# Antibody Fv mutations against a Paenibacillus HTH araC/xylS-type domain-containing protein

Target sequence: MTGQSSLRRSIEQSVVPALSARDRFRLVIRYMEDNMGEKLTRQQLAGLLFLHPSYFNRAFKQVYGMSSIQMLRTLRLRRAVQLLEESDHTLEQIAAACGFGEANYFNKVFKERAGQTPGEYRNRMNLNRSVNE

Starting Fv, with heavy (H:) and light (L:) chains each numbered sequentially: VH: EVQLVESGGGLVQPGGSLRLSCAASGFLIEYFPIHWVRQAPGKGLEWVASIDPFFSLTYYADSVKGRFTISADTSKNTAYLQMNSLRAEDTAVYYCARTDIPDVDRGFDYWGQGTLVTVSS VL: DIQMTQSPSSLSASVGDRVTITCRASQSIGNSLAWYQQKPGKAPKLLIYSASSLASGVPSRFSGSRSGTDFTLTISSLQPEDFATYYCQQYGGTRIITFGQGTKVEIK

Here is the predicted structure of the unmutated complex.
Amino acid sequence: MTGQSSLRRSIEQSVVPALSARDRFRLVIRYMEDNMGEKLTRQQLAGLLFLHPSYFNRAFKQVYGMSSIQMLRTLRLRRAVQLLEESDHTLEQIAAACGFGEANYFNKVFKERAGQTPGEYRNRMNLNRSVNE
Amino acid sequence: EVQLVESGGGLVQPGGSLRLSCAASGFLIEYFPIHWVRQAPGKGLEWVASIDPFFSLTYYADSVKGRFTISADTSKNTAYLQMNSLRAEDTAVYYCARTDIPDVDRGFDYWGQGTLVTVSS
Amino acid sequence: DIQMTQSPSSLSASVGDRVTITCRASQSIGNSLAWYQQKPGKAPKLLIYSASSLASGVPSRFSGSRSGTDFTLTISSLQPEDFATYYCQQYGGTRIITFGQGTKVEIK
């Protein structure tokens, strides 16, 4: 038997269900939020709960409706929006801080999700604040 | 199980207002774009509005801009469509739908059953 | 805004027939196109996303393809449950979403 990893997961699966799946995966979400500037893999994230990566991915998706890697990308974009609204950081600084690496990639990913570039978003938000003041 | 349930439809006079609700279960709406699509009797599908609650971004079709407001209450896991200054041409079944995964390039994988709005004297 | 021209508006076919439905976008949308099936009194159901990717639980007789701004939905062997109306949807660019007019597939 491969025997020790498989058995260990079975035992941990029994103990871990005493916490709700939602509570267990909130630990992973917090870890993503605290460490998003780093490269994070499915294996690392599953390891936080002592789960096999394929089982982790299925269980995480059952709770959140998306994979852990898709969640990480979403959280990185949320942090980027916060920095666009609350700071004068450059797009390059935001991309690095949020874990996108370079500004060109950040610009592409942000536009794909938000339908506008990060610069366009920041300008729109600044105009809206000026009008409402 | 992912589910969307619309409510709030009914009969209203021209110039009136209605608020539609889209109650979600099986996922957290704060992470998924939500859309309203309508279908007039015997007609095709028409997109109305979208919200990405995670980014607080909203989008509207030209035909409803200024009259309709989409919103979300993530604590209630519910999206809303406030419809003001209603016209006869707003008569339709209104569906809510979500984007599959938070990549908005993936189409709408789950839809509600629809709620009928009739705008008539 | 991006216009979607869907054709034909209706067609008649028999069980076992190969059916093709087309949509043309008025400008480039890349692969940001989905296909939906709708039966009377029901909500639409996603069939194809990203022009050619089969949605979960959709039978493999459905397929999608793209050539430039022309998109095709193909049903390789029509089944009784496939008589329905089909819509294309673009979701590219500006987050403004447009549906084609629909194609009603009827029993011959």

All structures and binding effects described here come from computation, not from measurement.

## H:F54V

The first candidate shrinks H:F54 in CDR-H2, which rests against the target's T74, L75 and R78 (target residues carry no prefix). Should H:F54V be adopted, the target is predicted to be held far more tightly. Valine keeps R78 and trades the other contacts for L77 and R113. A compact side chain probably lets the loop settle more closely against these helices. This becomes the working design.

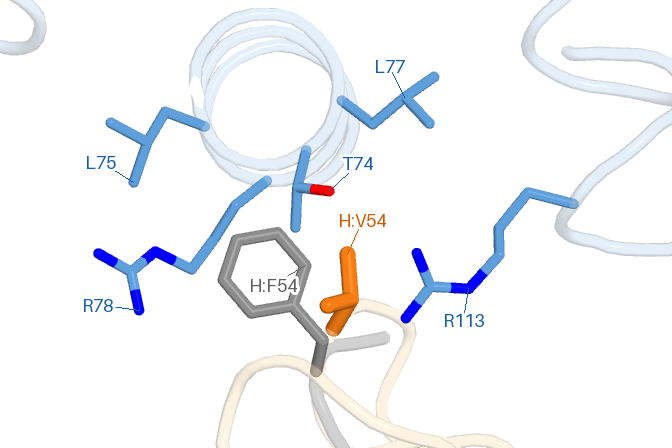
H:F54V beside T74, L75, L77, R78 and R113, with the old side chain gray, the new one orange and target residues blue. Each close-up shows one of several predicted models, with close polar atoms joined by dashes; the text follows the consensus of the predictions, so the two can differ.

## H:V54W

Tryptophan replaces the new H:V54, which touches L77, R78 and R113. It would seem that H:V54W leaves predicted affinity far lower. The complex has no reliable pose, but with valine ahead of both phenylalanine and tryptophan, limited room is the likely explanation. Valine stays.

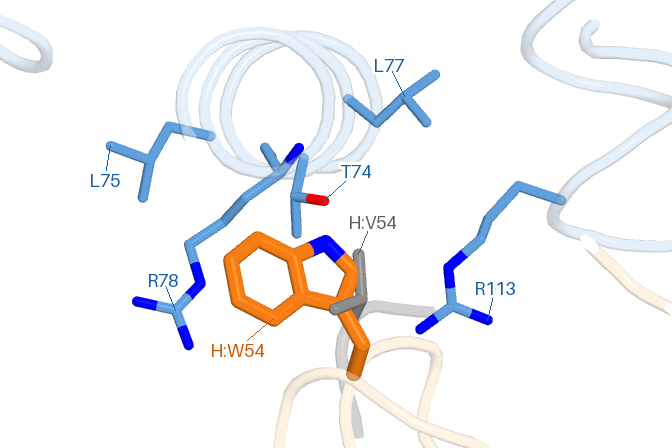
H:V54W with target residues T74, L75, L77, R78 and R113.

## H:P102A

In the working design, H:P102 of CDR-H3 lies against Q70 and R73. The H:P102A variant's computed affinity is essentially maintained. Alanine gives up that packing and forms a hydrogen bond to Q70 through its backbone, suggesting that the proline ring is dispensable. The mutation is not carried forward.

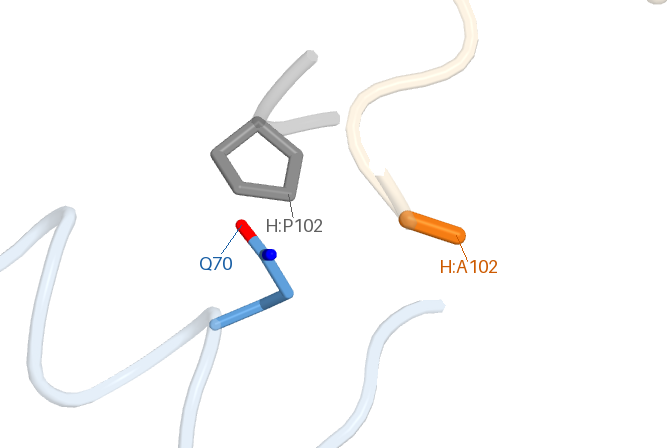
H:P102A near Q70, with the previous binder superimposed on the new pose.

## H:F55D

H:F55 in CDR-H2 sits among L77, V81, F110, R113 and A114, and this candidate makes it acidic. Due to H:F55D, the modelled interaction is severely undermined. No dependable pose emerges. Despite the nearby arginine, the site is mostly hydrophobic, and burying a carboxylate there would probably cost more than any charge pairing returns. It is rejected.

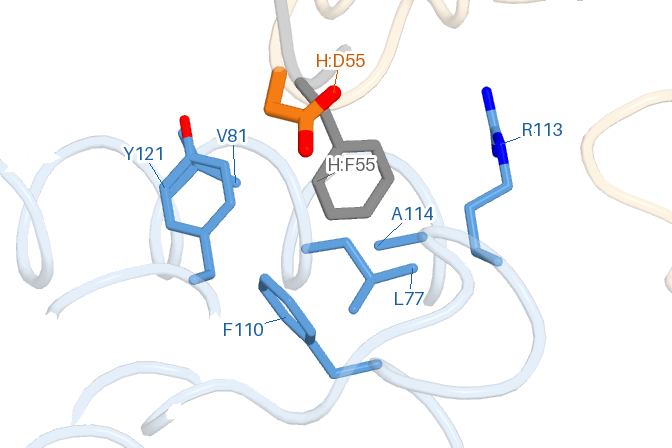
H:F55D superimposed on the earlier design's pose, among L77, V81, F110, R113, A114 and Y121.

## H:F55Y

This candidate keeps the ring of H:F55, which contacts that same patch around L77 and F110, and adds a hydroxyl. The H:F55Y change greatly decreases the binder's predicted affinity. Again the pose is uncertain. The hydroxyl may lack either room or a hydrogen-bond partner in these nonpolar surroundings, and the working design is unchanged.

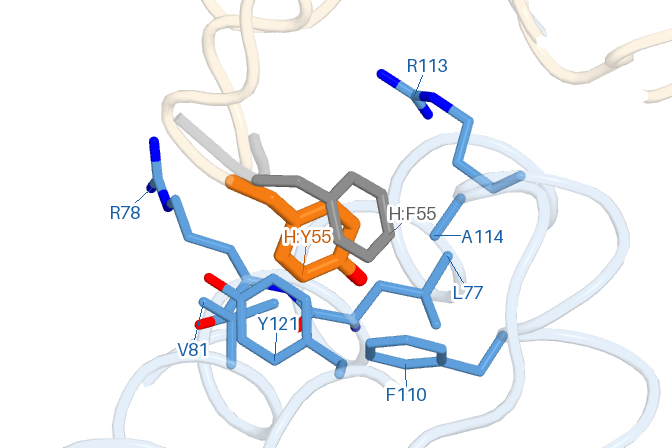
H:F55Y overlaid on the earlier design's pose, with L77, R78, V81, F110, R113, A114 and Y121.

## H:Y31F

H:Y31 in CDR-H1 packs against M71 and T74, while its backbone hydrogen-bonds to R113. Against the target, the H:Y31F variant is predicted to perform on par with the working design. Phenylalanine retains those contacts and adds L75 and R78; elsewhere, H:V104 meets E112 and L:R95 meets G115. The hydroxyl appears unnecessary, but the extra contacts bring no clear gain, so tyrosine stays.

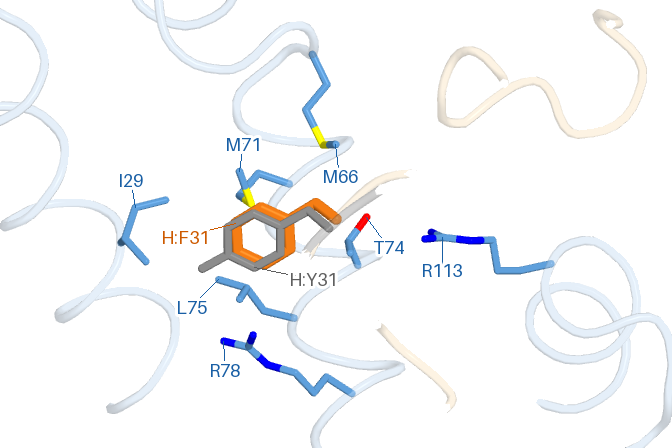
H:Y31F with I29, M66, M71, T74, L75, R78 and R113 of the target.

## H:P33M

H:P33, also in CDR-H1, only grazes R113. Should H:P33M be adopted, the target is expected to be held far more weakly. There is no trustworthy pose to inspect. Proline may be shaping the loop, or the longer methionine may crowd the space around R113. Proline is kept.

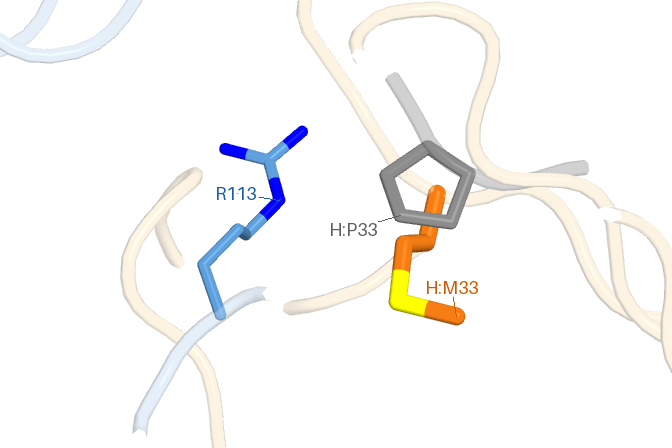
H:P33M beside the target's R113.

## L:G93D

L:G93 in CDR-L3 makes only marginal contact with G115. It would seem that L:G93D leaves computed affinity about where it was. The aspartate finds no stable partner. L:T94 gains a hydrogen bond to the G115 backbone and H:V104 touches E112, but L:R95 loses its bond to the R113 backbone and approaches the like-charged R124. These shifts may cancel, and the mutation is set aside.

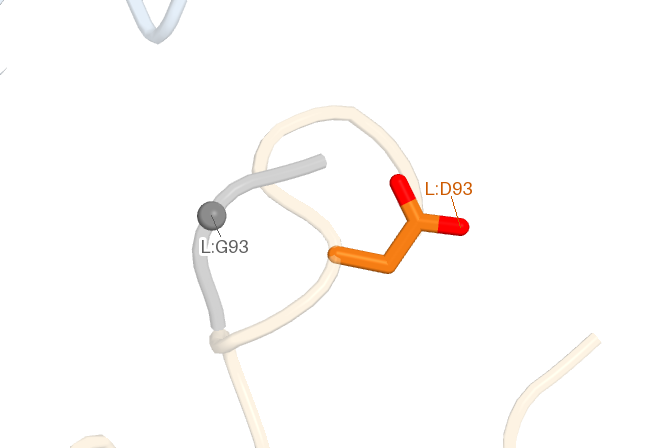
L:G93D, with no target residue near enough to be drawn.

## H:F32H

H:F32 in CDR-H1 covers G65 and M66 in a target loop. The H:F32H variant's predicted affinity drops sharply. Histidine still reaches M66 but loses G65. Glycine leaves the backbone exposed for a flat ring to lie on, and the smaller, more polar imidazole probably covers this surface less well. Phenylalanine remains.

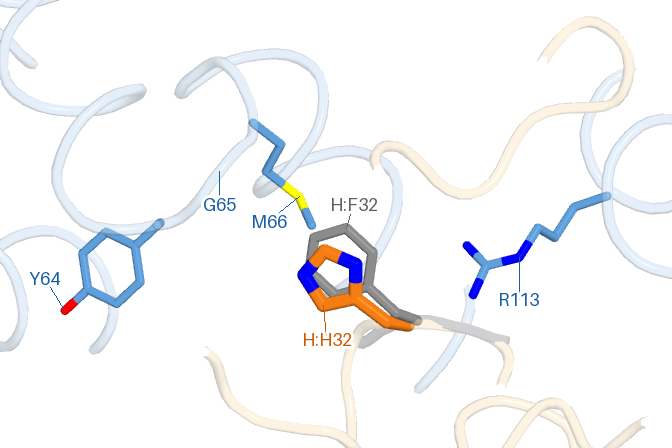
H:F32H with target residues Y64, G65, M66 and R113.

## H:Y31D

Aspartate now replaces H:Y31, whose ring contacts M71 and T74 and whose backbone bonds to R113. Due to H:Y31D, the computed interaction is badly undermined. The variant yields no convincing pose. Since phenylalanine is tolerated here, the likely cause is the loss of ring packing, the charge placed beside M71, or both. The candidate is dropped.

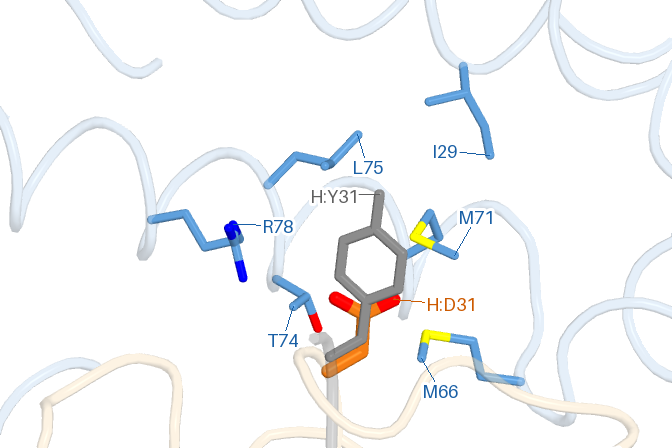
H:Y31D placed on the earlier design's pose, near I29, M66, M71, T74, L75 and R78.

## H:P102D

This candidate puts an acid in place of H:P102, the CDR-H3 residue lying against Q70 and R73. The H:P102D change increases the binder's predicted affinity. Aspartate forms a salt bridge with K61, hydrogen-bonds to both the side chain and backbone of S67, and packs against M66. Because alanine makes little difference, the gain probably comes from the carboxylate's polar contacts rather than from removing proline. H:P102D joins H:F54V in the working design.

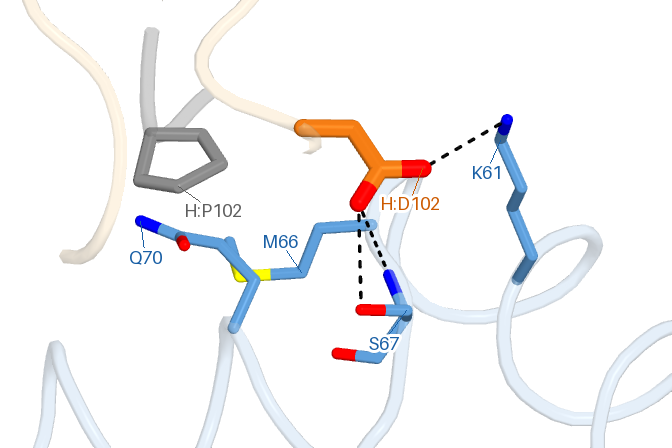
H:P102D with K61, M66, S67 and Q70, the previous binder superimposed on the new pose.

## H:F55M

H:F55 now contacts L77, V81, F110, R113, A114 and Y121, with a backbone hydrogen bond to Y121. Against the target, the H:F55M variant is predicted to perform far better than the working design. Methionine keeps all of this except the packing on Y121, and neighboring H:V54 gains T74. The contacts alone hardly explain so large a gain. Plausibly, a flexible nonpolar chain fits this site better than a rigid ring, without the polarity of aspartate or tyrosine. H:F55M is carried forward.

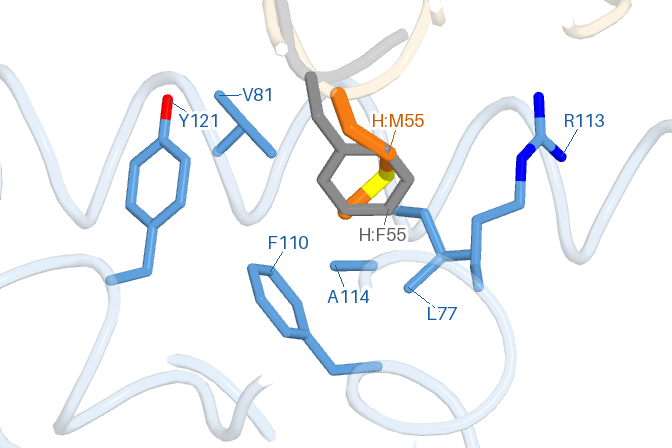
H:F55M among L77, V81, F110, R113, A114 and Y121.

## H:S56R

H:S56 in CDR-H2 lightly brushes V81, E85 and Y121. Should H:S56R be adopted, the target is expected to be held about equally tightly. Arginine packs against V81 and E85 and forms a salt bridge with the latter, while H:I101 picks up R113. A bridge at the edge of the interface may barely repay the cost of desolvating and ordering a long side chain. Serine stays.

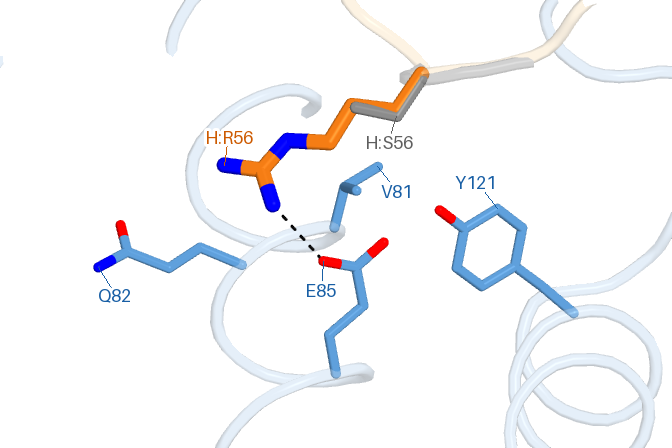
H:S56R with target residues V81, Q82, E85 and Y121.

## H:D105R

This candidate reverses the charge of H:D105, a CDR-H3 residue with no persistent target contact. It would seem that H:D105R leaves modelled affinity roughly where it was. Arginine also finds no lasting partner, which probably explains the indifference, although L:R95 gains a hydrogen bond to the E112 backbone. The mutation is not kept.

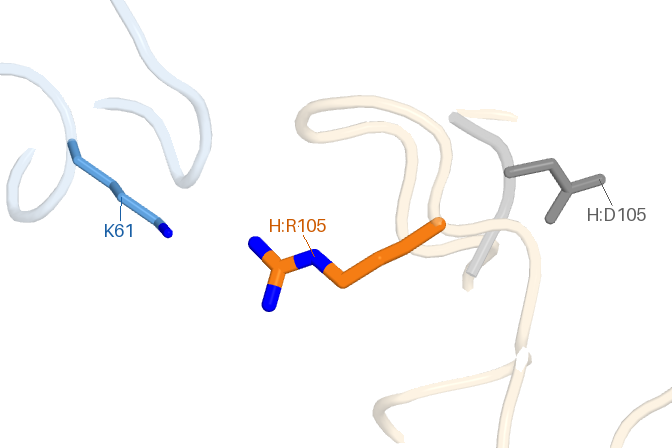
H:D105R and the target's K61, with the previous binder overlaid on the new pose.

## L:S32Y

L:S32 in CDR-L1 has no consistent contact with the target. The L:S32Y variant's predicted affinity is more or less maintained. Even the much larger tyrosine only skims E112, so the position seems too distant for useful packing. The working design keeps serine.

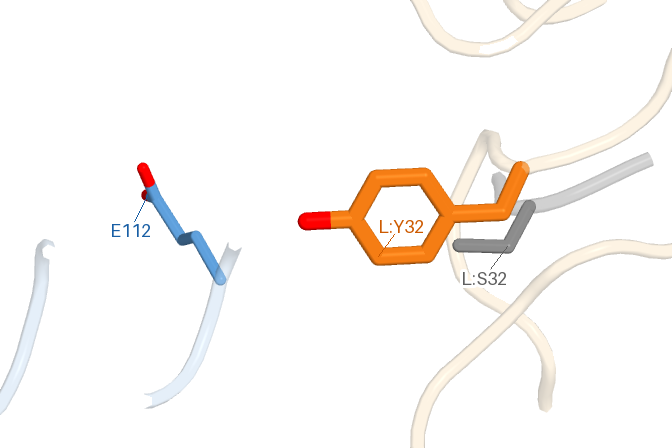
L:S32Y near the target's E112.

## H:V104K

H:V104 in CDR-H3 does not steadily engage the target in the working design. Under H:V104K, the computed interaction is largely undisturbed. Lysine likewise makes no stable contact and probably stays in solvent. L:R95 exchanges its packing on A114 for hydrogen bonds to the backbones of E112 and R113, with no evident net benefit. Valine is retained.

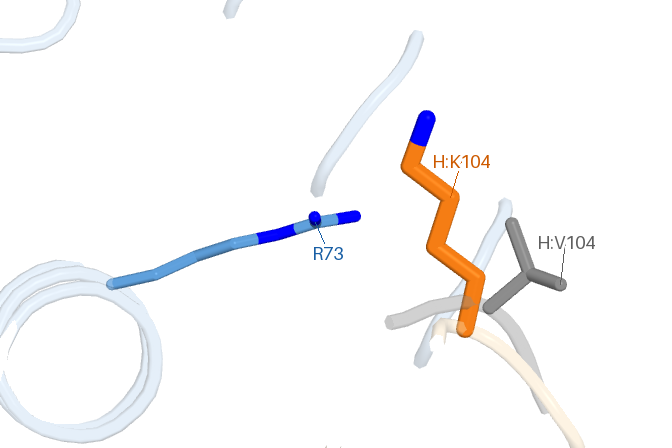
H:V104K with the target's R73.

## The resulting design and the target's preferences

The best design carries H:F54V, H:P102D and H:F55M. It is predicted to bind far better than the starting Fv, with a confidently modelled interface.

Final sequence: VH: EVQLVESGGGLVQPGGSLRLSCAASGFLIEYFPIHWVRQAPGKGLEWVASIDPVMSLTYYADSVKGRFTISADTSKNTAYLQMNSLRAEDTAVYYCARTDIDDVDRGFDYWGQGTLVTVSS VL: DIQMTQSPSSLSASVGDRVTITCRASQSIGNSLAWYQQKPGKAPKLLIYSASSLASGVPSRFSGSRSGTDFTLTISSLQPEDFATYYCQQYGGTRIITFGQGTKVEIK

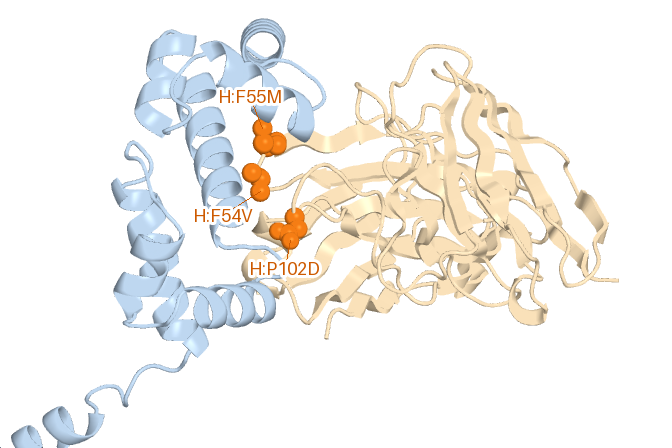
The whole final complex, with the target pale blue, the binder pale orange and side chains that differ from the start as orange spheres.

The predictions favor an interface carried mainly by the heavy chain, with the largest gains coming from fit in CDR-H2. H:54 prefers a compact hydrophobic residue, valine, against T74, R78 and R113. H:55 prefers flexible, nonpolar methionine in the site formed by L77, V81, F110, R113 and A114. In CDR-H1, they favor tyrosine or phenylalanine at H:31 against M71 and T74, phenylalanine at H:32 over G65 and M66, and proline at H:33 beside R113. In CDR-H3, aspartate at H:102 suits the polar partners K61 and S67.

The final model also has salt bridges from H:E30 to R78 and from H:D52 to R113, packing by H:L28, H:L57, H:I101 and L:R95, and a hydrogen bond from H:Y59 to the A114 backbone. These positions are not varied here, so their individual worth is unknown.

The mutations tried at the peripheral positions H:56, H:104, H:105, L:32 and L:93 bring no clear predicted gain, even when a salt bridge forms. The predictions argue against large rings at H:54, aspartate or tyrosine at H:55, aspartate at H:31, histidine at H:32 and methionine at H:33. They favor keeping the hydrophobic contacts nonpolar and closely fitted, and adding charge where, as at H:102, the target offers both an opposite charge and hydrogen-bond partners.